User: The target is the barrier-to-autointegration factor-like protein of Cololabis saira: MADDTKKHRAFVAELMWSKPVTALPGIGEKKLGKNLRTQGFTRASAVLGHFVQMGRDPEKFKKWLKDDIRAKIHQADLCTRALVEWCDAFL

The starting binder is a nanobody: QVQLQESGGGLVQPGGSLRLSCAASGTIISEHVMGWYRQAPGKERELVASILSVGFELYAESVEGRFTISRDNVKNTLYLQMNSLKPEDTAMYYCRDHGSDSWGQGTQVTVSS

A model of the two together, with the target as the first chain:
């Protein structure tokens, strides 16, 4: 069972962030929510997982949101702040 | 000095409702991650719900759809609305300010079946 601690944190994050991606700050239903779902991100936990996979690097994650998901600067900032705050508080 | 004071606990029948309050002083709760935790006898303290400074709400799966975290920034008070209570919700409930790493003294919730 090589990554039991990592599996536990992923499971807890999945449970806590089970809301749709549109519940994330800055992510609306019409454009960014649709773009995220098109890229396979249906729940907020999947977006959090992607942030963690990027090394919890706010600048990389904001760039991904802007370049790949087509977020505006303020939308990327709000979403990234929420993920940073959660990770700082609970991880 | 940060102080957190919980209130609103009590004895309730299964299916009932309670609203917990956490009045804060010495801190501005809208600027920090705030959380409700609970601890049942013989168990570890567990996160129940949290609200981020930007207003995003997160819930443990066991309470999703039944509990609602909220805050009143004018009163500097955090709330937990608990509906459809079950015996397994019986625990001491604690308010936490993650910014100052402060805890309240707790309020007991007992759901008798």
């Amino acid at each position: 069972m090589a990554d039991d601690t990592k599996k536990h944190r992923a499971f807890v994050a999945e449970l806590m962030w089970s809301k749709p991606v549109t519940a994330l700050p800055g992510i609306g239903e019409k454009k960014l929510g649709k773009n995220l779902r098109t890229q396979g991100f249906t729940r907020a936990s999947a977006v959090l997982g992607h942030f963690v996979q990027m090394g919890r690097d706010p600048e990389k994650f904001k760039k991904w949101l802007k370049d790949d998901i087509r977020a505006k600067i303020h939308q990327a900032d709000l979403c990234t702040r929420a993920l940073v705050e959660w990770c700082d508080a609970f991880l | 000095q940060v102080q957190l004071q919980e209130s609103g606990g009590g004895l309730v029948q299964p299916g009932g409702s309670l609203r917990l309050s956490c009045a804060a002083s010495g801190t501005i709760i809208s600027e920090h991650v705030m959380g409700w935790y609970r601890q049942a006898p013989g168990k570890e303290r567990e996160l129940v719900a949290s609200i981020l400074s930007v207003g995003f709400e997160l819930y443990a799966e066991s309470v999703e759809g039944r509990f609602t975290i909220s805050r009143d920034n004018v009163k500097n008070t955090l709330y937990l609305q608990m509906n459809s209570l079950k015996p397994e919700d019986t625990a001491m409930y604690y308010c936490r300010d993650h910014g100052s790493d402060s805890w309240g003294q707790g309020t007991q919730v007992t759901v008798s079946s």

Where do they meet?

Advisor: On a mostly helical target surface, where M16, W17, A23, L24, P25, A82, W86, A89 and F90 form a largely nonpolar patch with charged K19, R81 and E85 nearby. Numbering is sequential along each chain, not an antibody scheme.

The binder's CDR2 supplies most of the contact. Its L52, V54, F56 and L58 cover much of the patch, and S53 hydrogen-bonds to target R81 and E85. Binder V33 in CDR1, framework L47 and H98 in CDR3 gather around target F90. All structures and binding effects here are computed from models, not measured.

User: With this design as the parent, what do the binder substitutions F56I/L58G do?

Advisor: Predicted binding is much weaker. In the parent, F56 lies against target W17, A23, L24 and P25, and L58 against M16, W17 and W86. The mutant cannot be placed reliably, plausibly because losing a ring and a whole side chain removes too much nonpolar surface.

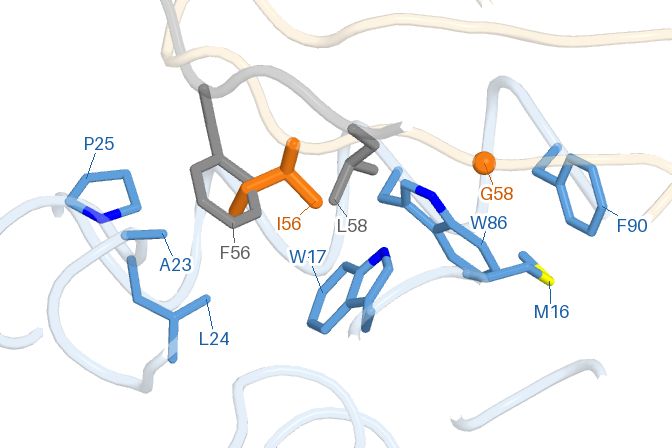
F56I/L58G near target M16, W17, P25 and W86, with old side chains gray, new ones orange and target residues blue. Only one of the repeated predictions is pictured each time, with dashes for its possible hydrogen bonds; a bond that most other predictions lack is treated as absent in the text.

User: And F56Y/L58I?

Advisor: Computed binding drops sharply, and no dependable complex emerges. Tyrosine adds a hydroxyl in nonpolar surroundings, while isoleucine branches closer to the backbone than leucine. Either could disturb the fit around target W17.

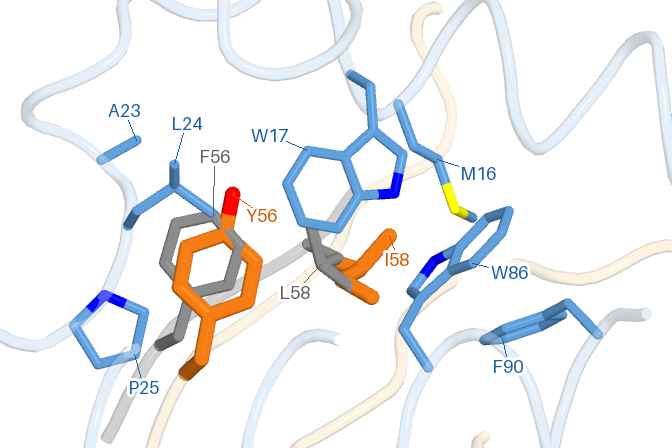
F56Y/L58I beside target M16, W17, P25 and W86.

User: What about L58Y/Y59Q?

Advisor: This is expected to hurt badly, and the binding mode becomes uncertain. Binder Y59 only grazes target L15 and M16, so I suspect the bulky ring replacing the well-seated L58, though neither change is isolated.

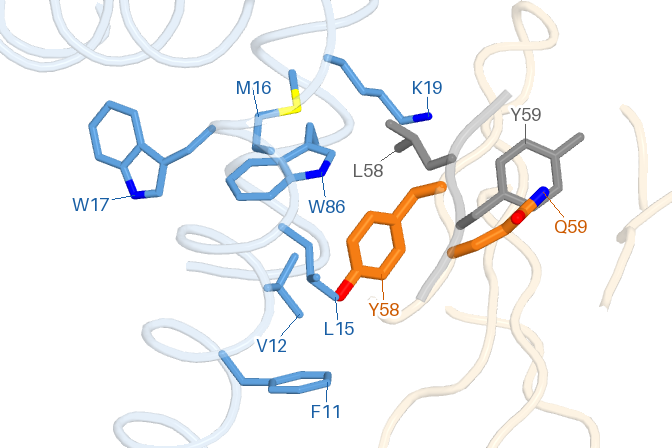
L58Y/Y59Q with target L15, M16, W17 and W86.

User: How does F56T/L58F fare?

Advisor: Predicted binding is far weaker, with no settled pose. Threonine offers much less surface to target A23, L24 and P25, and a ring at binder position 58 evidently does not compensate.

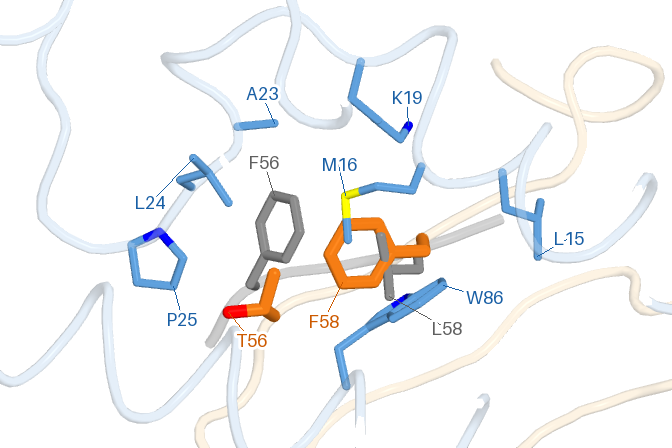
F56T/L58F near target M16, A23, L24, P25 and W86.

User: And S50L/L58Y?

Advisor: Computed binding goes down steeply. Binder S50 just brushes target M16 and F90, so both enlarged side chains may crowd the area around M16. Without a trustworthy structure, that remains an inference.

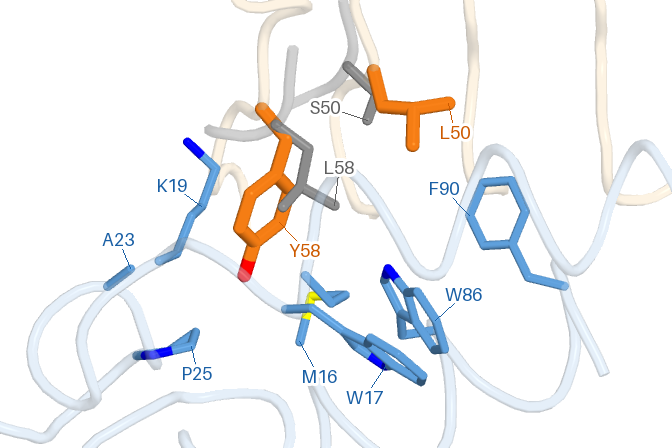
S50L/L58Y beside target M16, W17, W86 and F90.

User: What does E57Y/H98K do?

Advisor: It is expected to hurt greatly, leaving the binder's placement unresolved. Binder E57 makes only glancing contact with target K19, while H98 rests on A89 and F90. The mutant removes a negative charge near a lysine and brings a positive one to a nonpolar spot, and either could be costly.

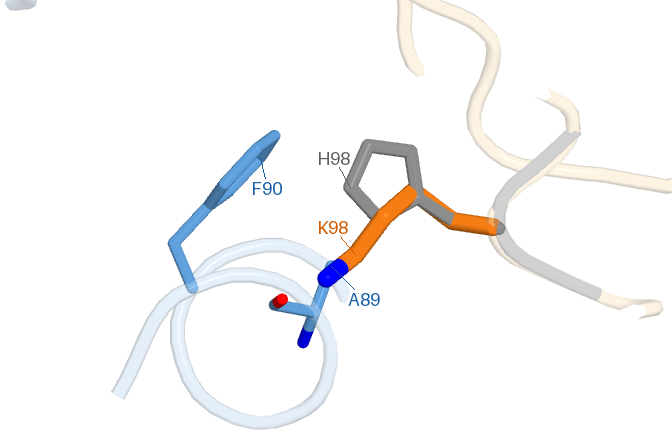
H98K, laid onto the parent's pose, with target A89 and F90.

User: How about F56A/L58F?

Advisor: Predicted binding is much weaker, and the pose is unreliable. A methyl group probably cannot span the target surface from W17 to P25 as the binder's F56 ring does.

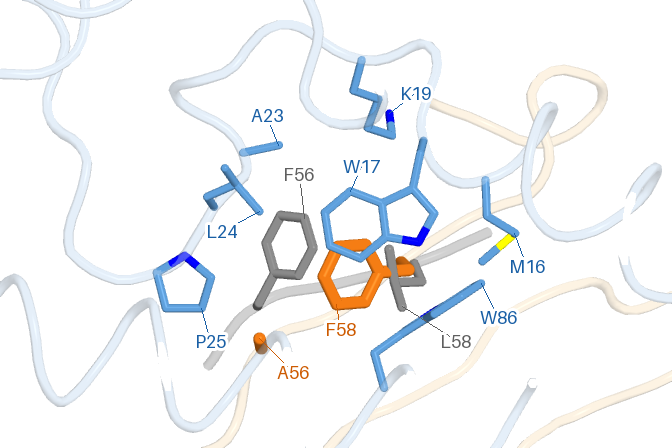
F56A/L58F near target W17, A23, P25 and W86.

User: And L52V/S53A?

Advisor: Computed binding goes up substantially, and this mutant becomes the parent. Binder V52 keeps leucine's contacts with target A82 and W86 and adds E85. A53 gives up the side-chain hydrogen bonds to target R81 and E85 but retains the backbone bond to E85.

Elsewhere in the binder, S50 now hydrogen-bonds to target W86, the V54 backbone bonds to E85, and F56 reaches A82. The shorter side chains may let CDR2 settle closer.

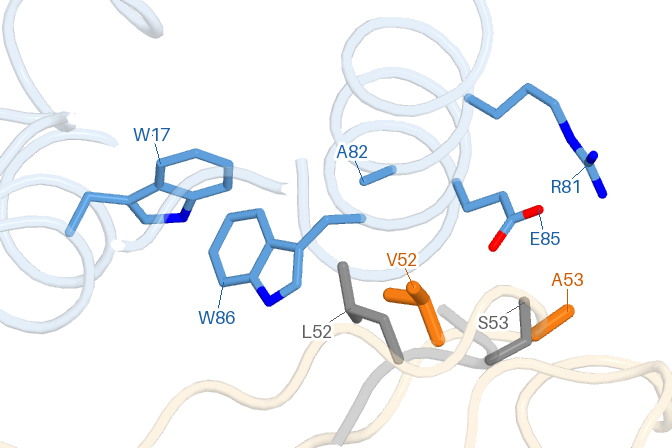
L52V/S53A with target R81, A82, E85 and W86.

User: What happens with V52L/A53T?

Advisor: Predicted binding is far weaker. Binder T53 adds a side-chain hydrogen bond and close contact with target E85, but L52 no longer touches that residue, and the new contacts of binder S50, V54 and F56 disappear. Their absence in the starting design too suggests that leucine holds the loop away.

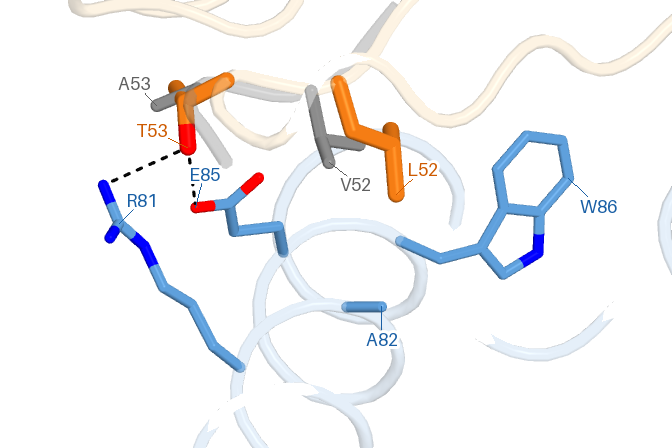
V52L/A53T with target R81, A82, E85 and W86.

User: And S50A/L58V?

Advisor: Computed binding falls a long way, with no convincing complex. Alanine cannot make the binder's S50 hydrogen bond to target W86. Valine is also shorter than L58, which in this parent reaches target K19 as well as M16, W17 and W86.

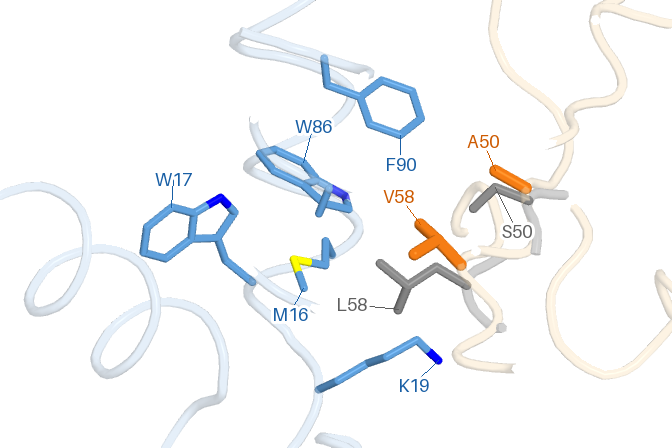
S50A/L58V beside target M16, W17, K19, W86 and F90.

User: What about S50G/L58N?

Advisor: This is expected to hurt severely, and the pose is in doubt. Glycine removes the serine that meets target W86 and F90. Asparagine is close to leucine in size, but its polar amide probably suits the target's methionine and tryptophans poorly.

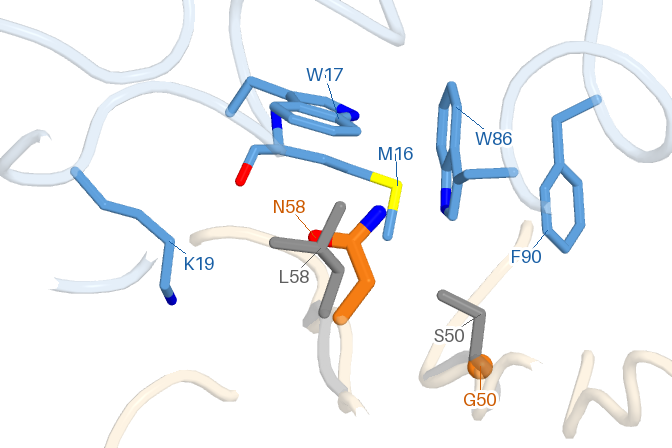
S50G/L58N, laid onto the parent's pose, with target M16, W17, W86 and F90.

User: How does E31D/A53T fare?

Advisor: Predicted binding is stronger, so this is the new parent. Binder T53 keeps the backbone bond to target E85, sits against that residue, and hydrogen-bonds through its hydroxyl to both R81 and E85. The binder's V54 loses its backbone bond to E85.

Binder position 31 has no persistent target contact before or after, so threonine is the likelier contributor, though it is not isolated. Its different showing in V52L/A53T suggests it works best beside V52.

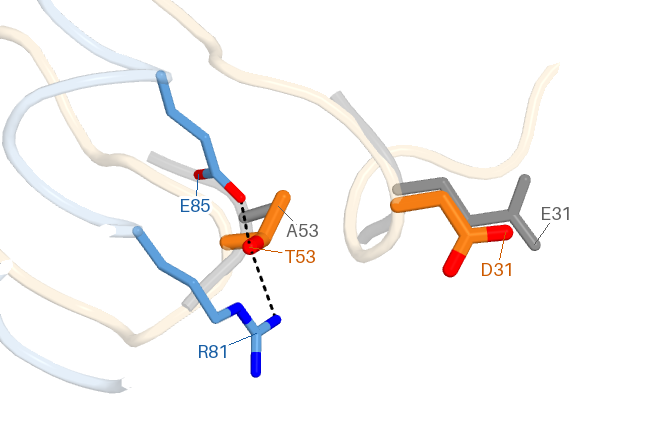
E31D/A53T with target R81 and E85.

User: And F56W/Y59D?

Advisor: Computed binding goes down sharply. Binder W56 gains target M16, L83 and W86 and hydrogen-bonds to the A23 backbone, but leaves W17. Binder D59 forms a salt bridge with target K19, while binder E64 loses its own bridge to that lysine. The binder's L47 also parts from target M16, and L58 from W17. The larger ring may gain its contacts at its neighbors' expense.

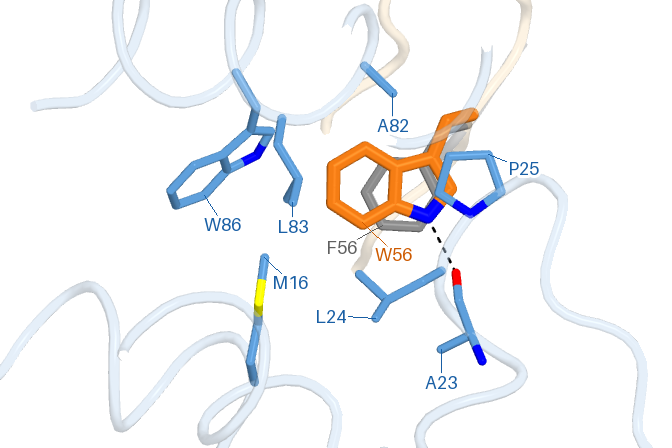
F56W among target M16, A23, P25, L83 and W86.

User: What does T53A/Y59D do?

Advisor: Predicted binding is much weaker, with no reliable placement. Alanine removes the hydroxyl that bonds to target R81 and E85. Yet an earlier parent held its pose with A53, which casts suspicion on the aspartate replacing binder Y59 near target M16.

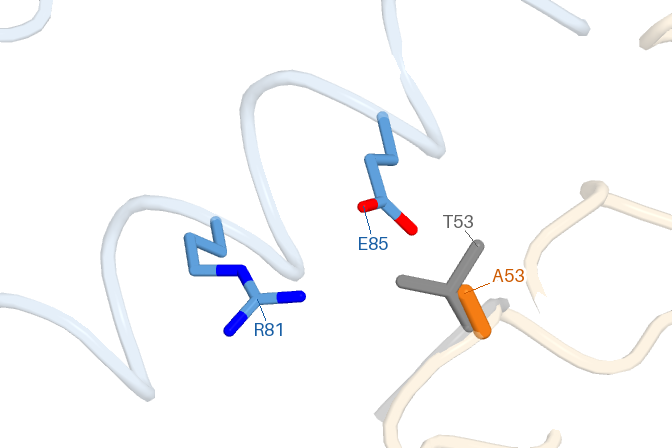
T53A, laid onto the parent's pose, with target R81 and E85.

User: And T53S/Y59W?

Advisor: It is expected to hurt considerably, and the model cannot settle on a complex. Serine keeps the hydroxyl but lacks threonine's methyl beside target E85, while tryptophan adds bulk near target M16. The parent's contacts do not readily explain so large a loss.

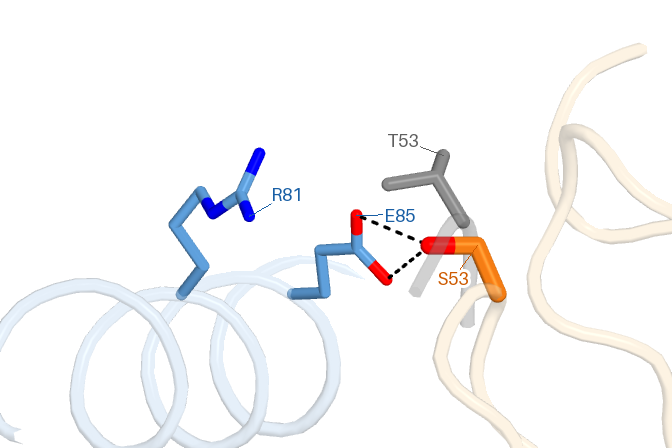
T53S with target R81 and E85.

User: How about T53A/F56W?

Advisor: Computed binding drops steeply. Binder A53 keeps only its backbone bond to target E85. W56 again bonds to the target's A23 backbone and reaches M16 and W86, but abandons W17. Binder V54 and Y59 gain backbone bonds to target E85 and K19, respectively. These gains do not offset the losses, perhaps because the W17 contact and threonine's bonds matter more.

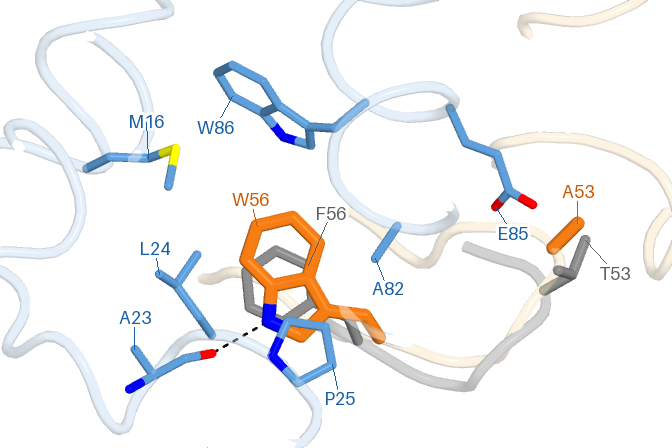
T53A/F56W near target M16, A23, P25, E85 and W86.

User: And F56E/L58I?

Advisor: Predicted binding is far weaker, and the arrangement is uncertain. Glutamate puts a charge where phenylalanine covers nonpolar target residues, probably at a high cost in lost hydration. Isoleucine also reshapes the contact with target M16, W17 and W86.

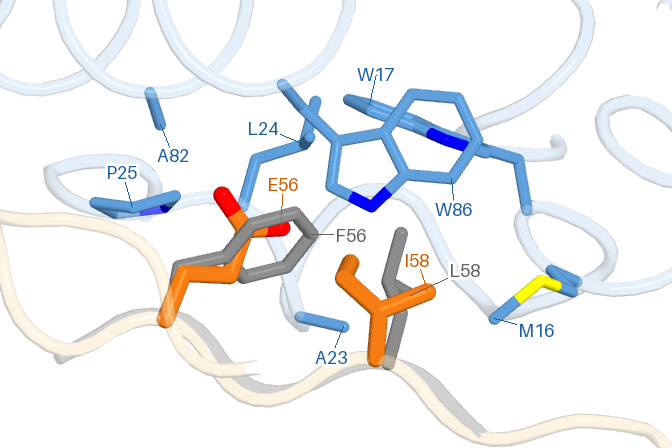
F56E/L58I, laid onto the parent's pose, with target M16, W17, P25 and W86.

User: What happens with V33T/F56W?

Advisor: Computed binding goes down heavily, with no credible pose. Binder V33 touches target E85, A89 and F90, and threonine makes that contact more polar. Tryptophan at binder position 56 has accompanied a large predicted loss each time, though never as the only substitution.

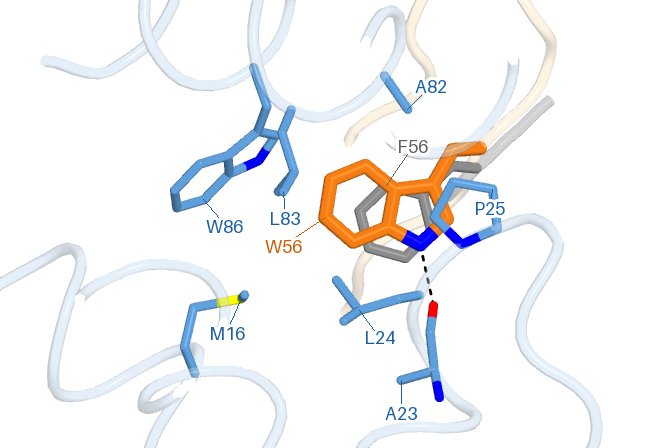
F56W with target M16, A23, P25, A82 and W86.

User: And Y59A/H98V?

Advisor: Predicted binding is weaker. Binder V98 still meets target A89 and F90, and A59 lightly touches M16 and K19. The contacts barely change and so explain little, though both smaller side chains may bury less surface.

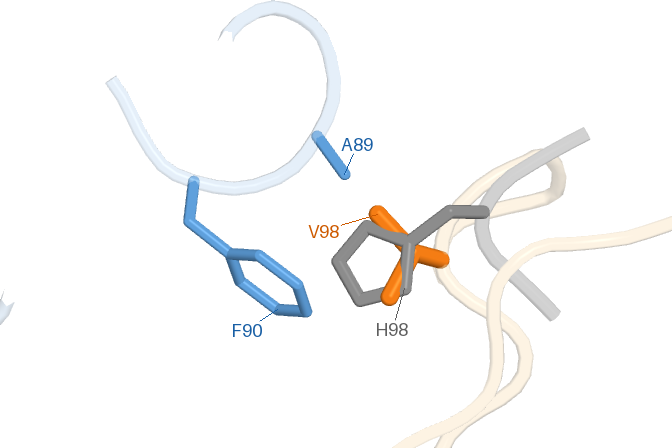
H98V beside target A89 and F90.

User: Which design comes out best overall?

Advisor: The one carrying E31D/L52V/S53T relative to the start. Its predicted binding is much stronger, and its interface is modelled with confidence.

Its sequence is: QVQLQESGGGLVQPGGSLRLSCAASGTIISDHVMGWYRQAPGKERELVASIVTVGFELYAESVEGRFTISRDNVKNTLYLQMNSLKPEDTAMYYCRDHGSDSWGQGTQVTVSS

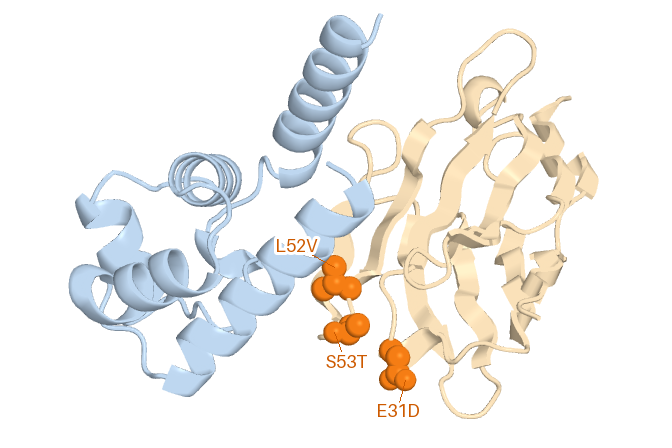
The final complex, with the target pale blue, the binder pale orange and side chains that differ from the start as orange spheres.

User: So what does this target want from a binder?

Advisor: The predictions favor a closely fitted CDR2 with a nonpolar center. That means phenylalanine at binder position 56, covering target W17, A23, L24, P25 and A82, and leucine at 58, against M16, W17, K19 and W86. They also favor compact valine at binder 52, threonine at 53 to bond with target R81 and E85, and a small hydroxyl at 50 for W86. Around these, the best design keeps V33, L47 and H98 on target F90, V54 on P25 and L78, and E64 paired with K19.

Substitutions came in pairs, so individual preferences are inferred. Still, the predictions argue against returning to leucine at binder 52, removing the hydroxyl at 50, or replacing Y59 or H98. Above all, they favor leaving F56 and L58 alone, since every mutant altering either has much weaker computed binding, even when the replacement is chemically similar.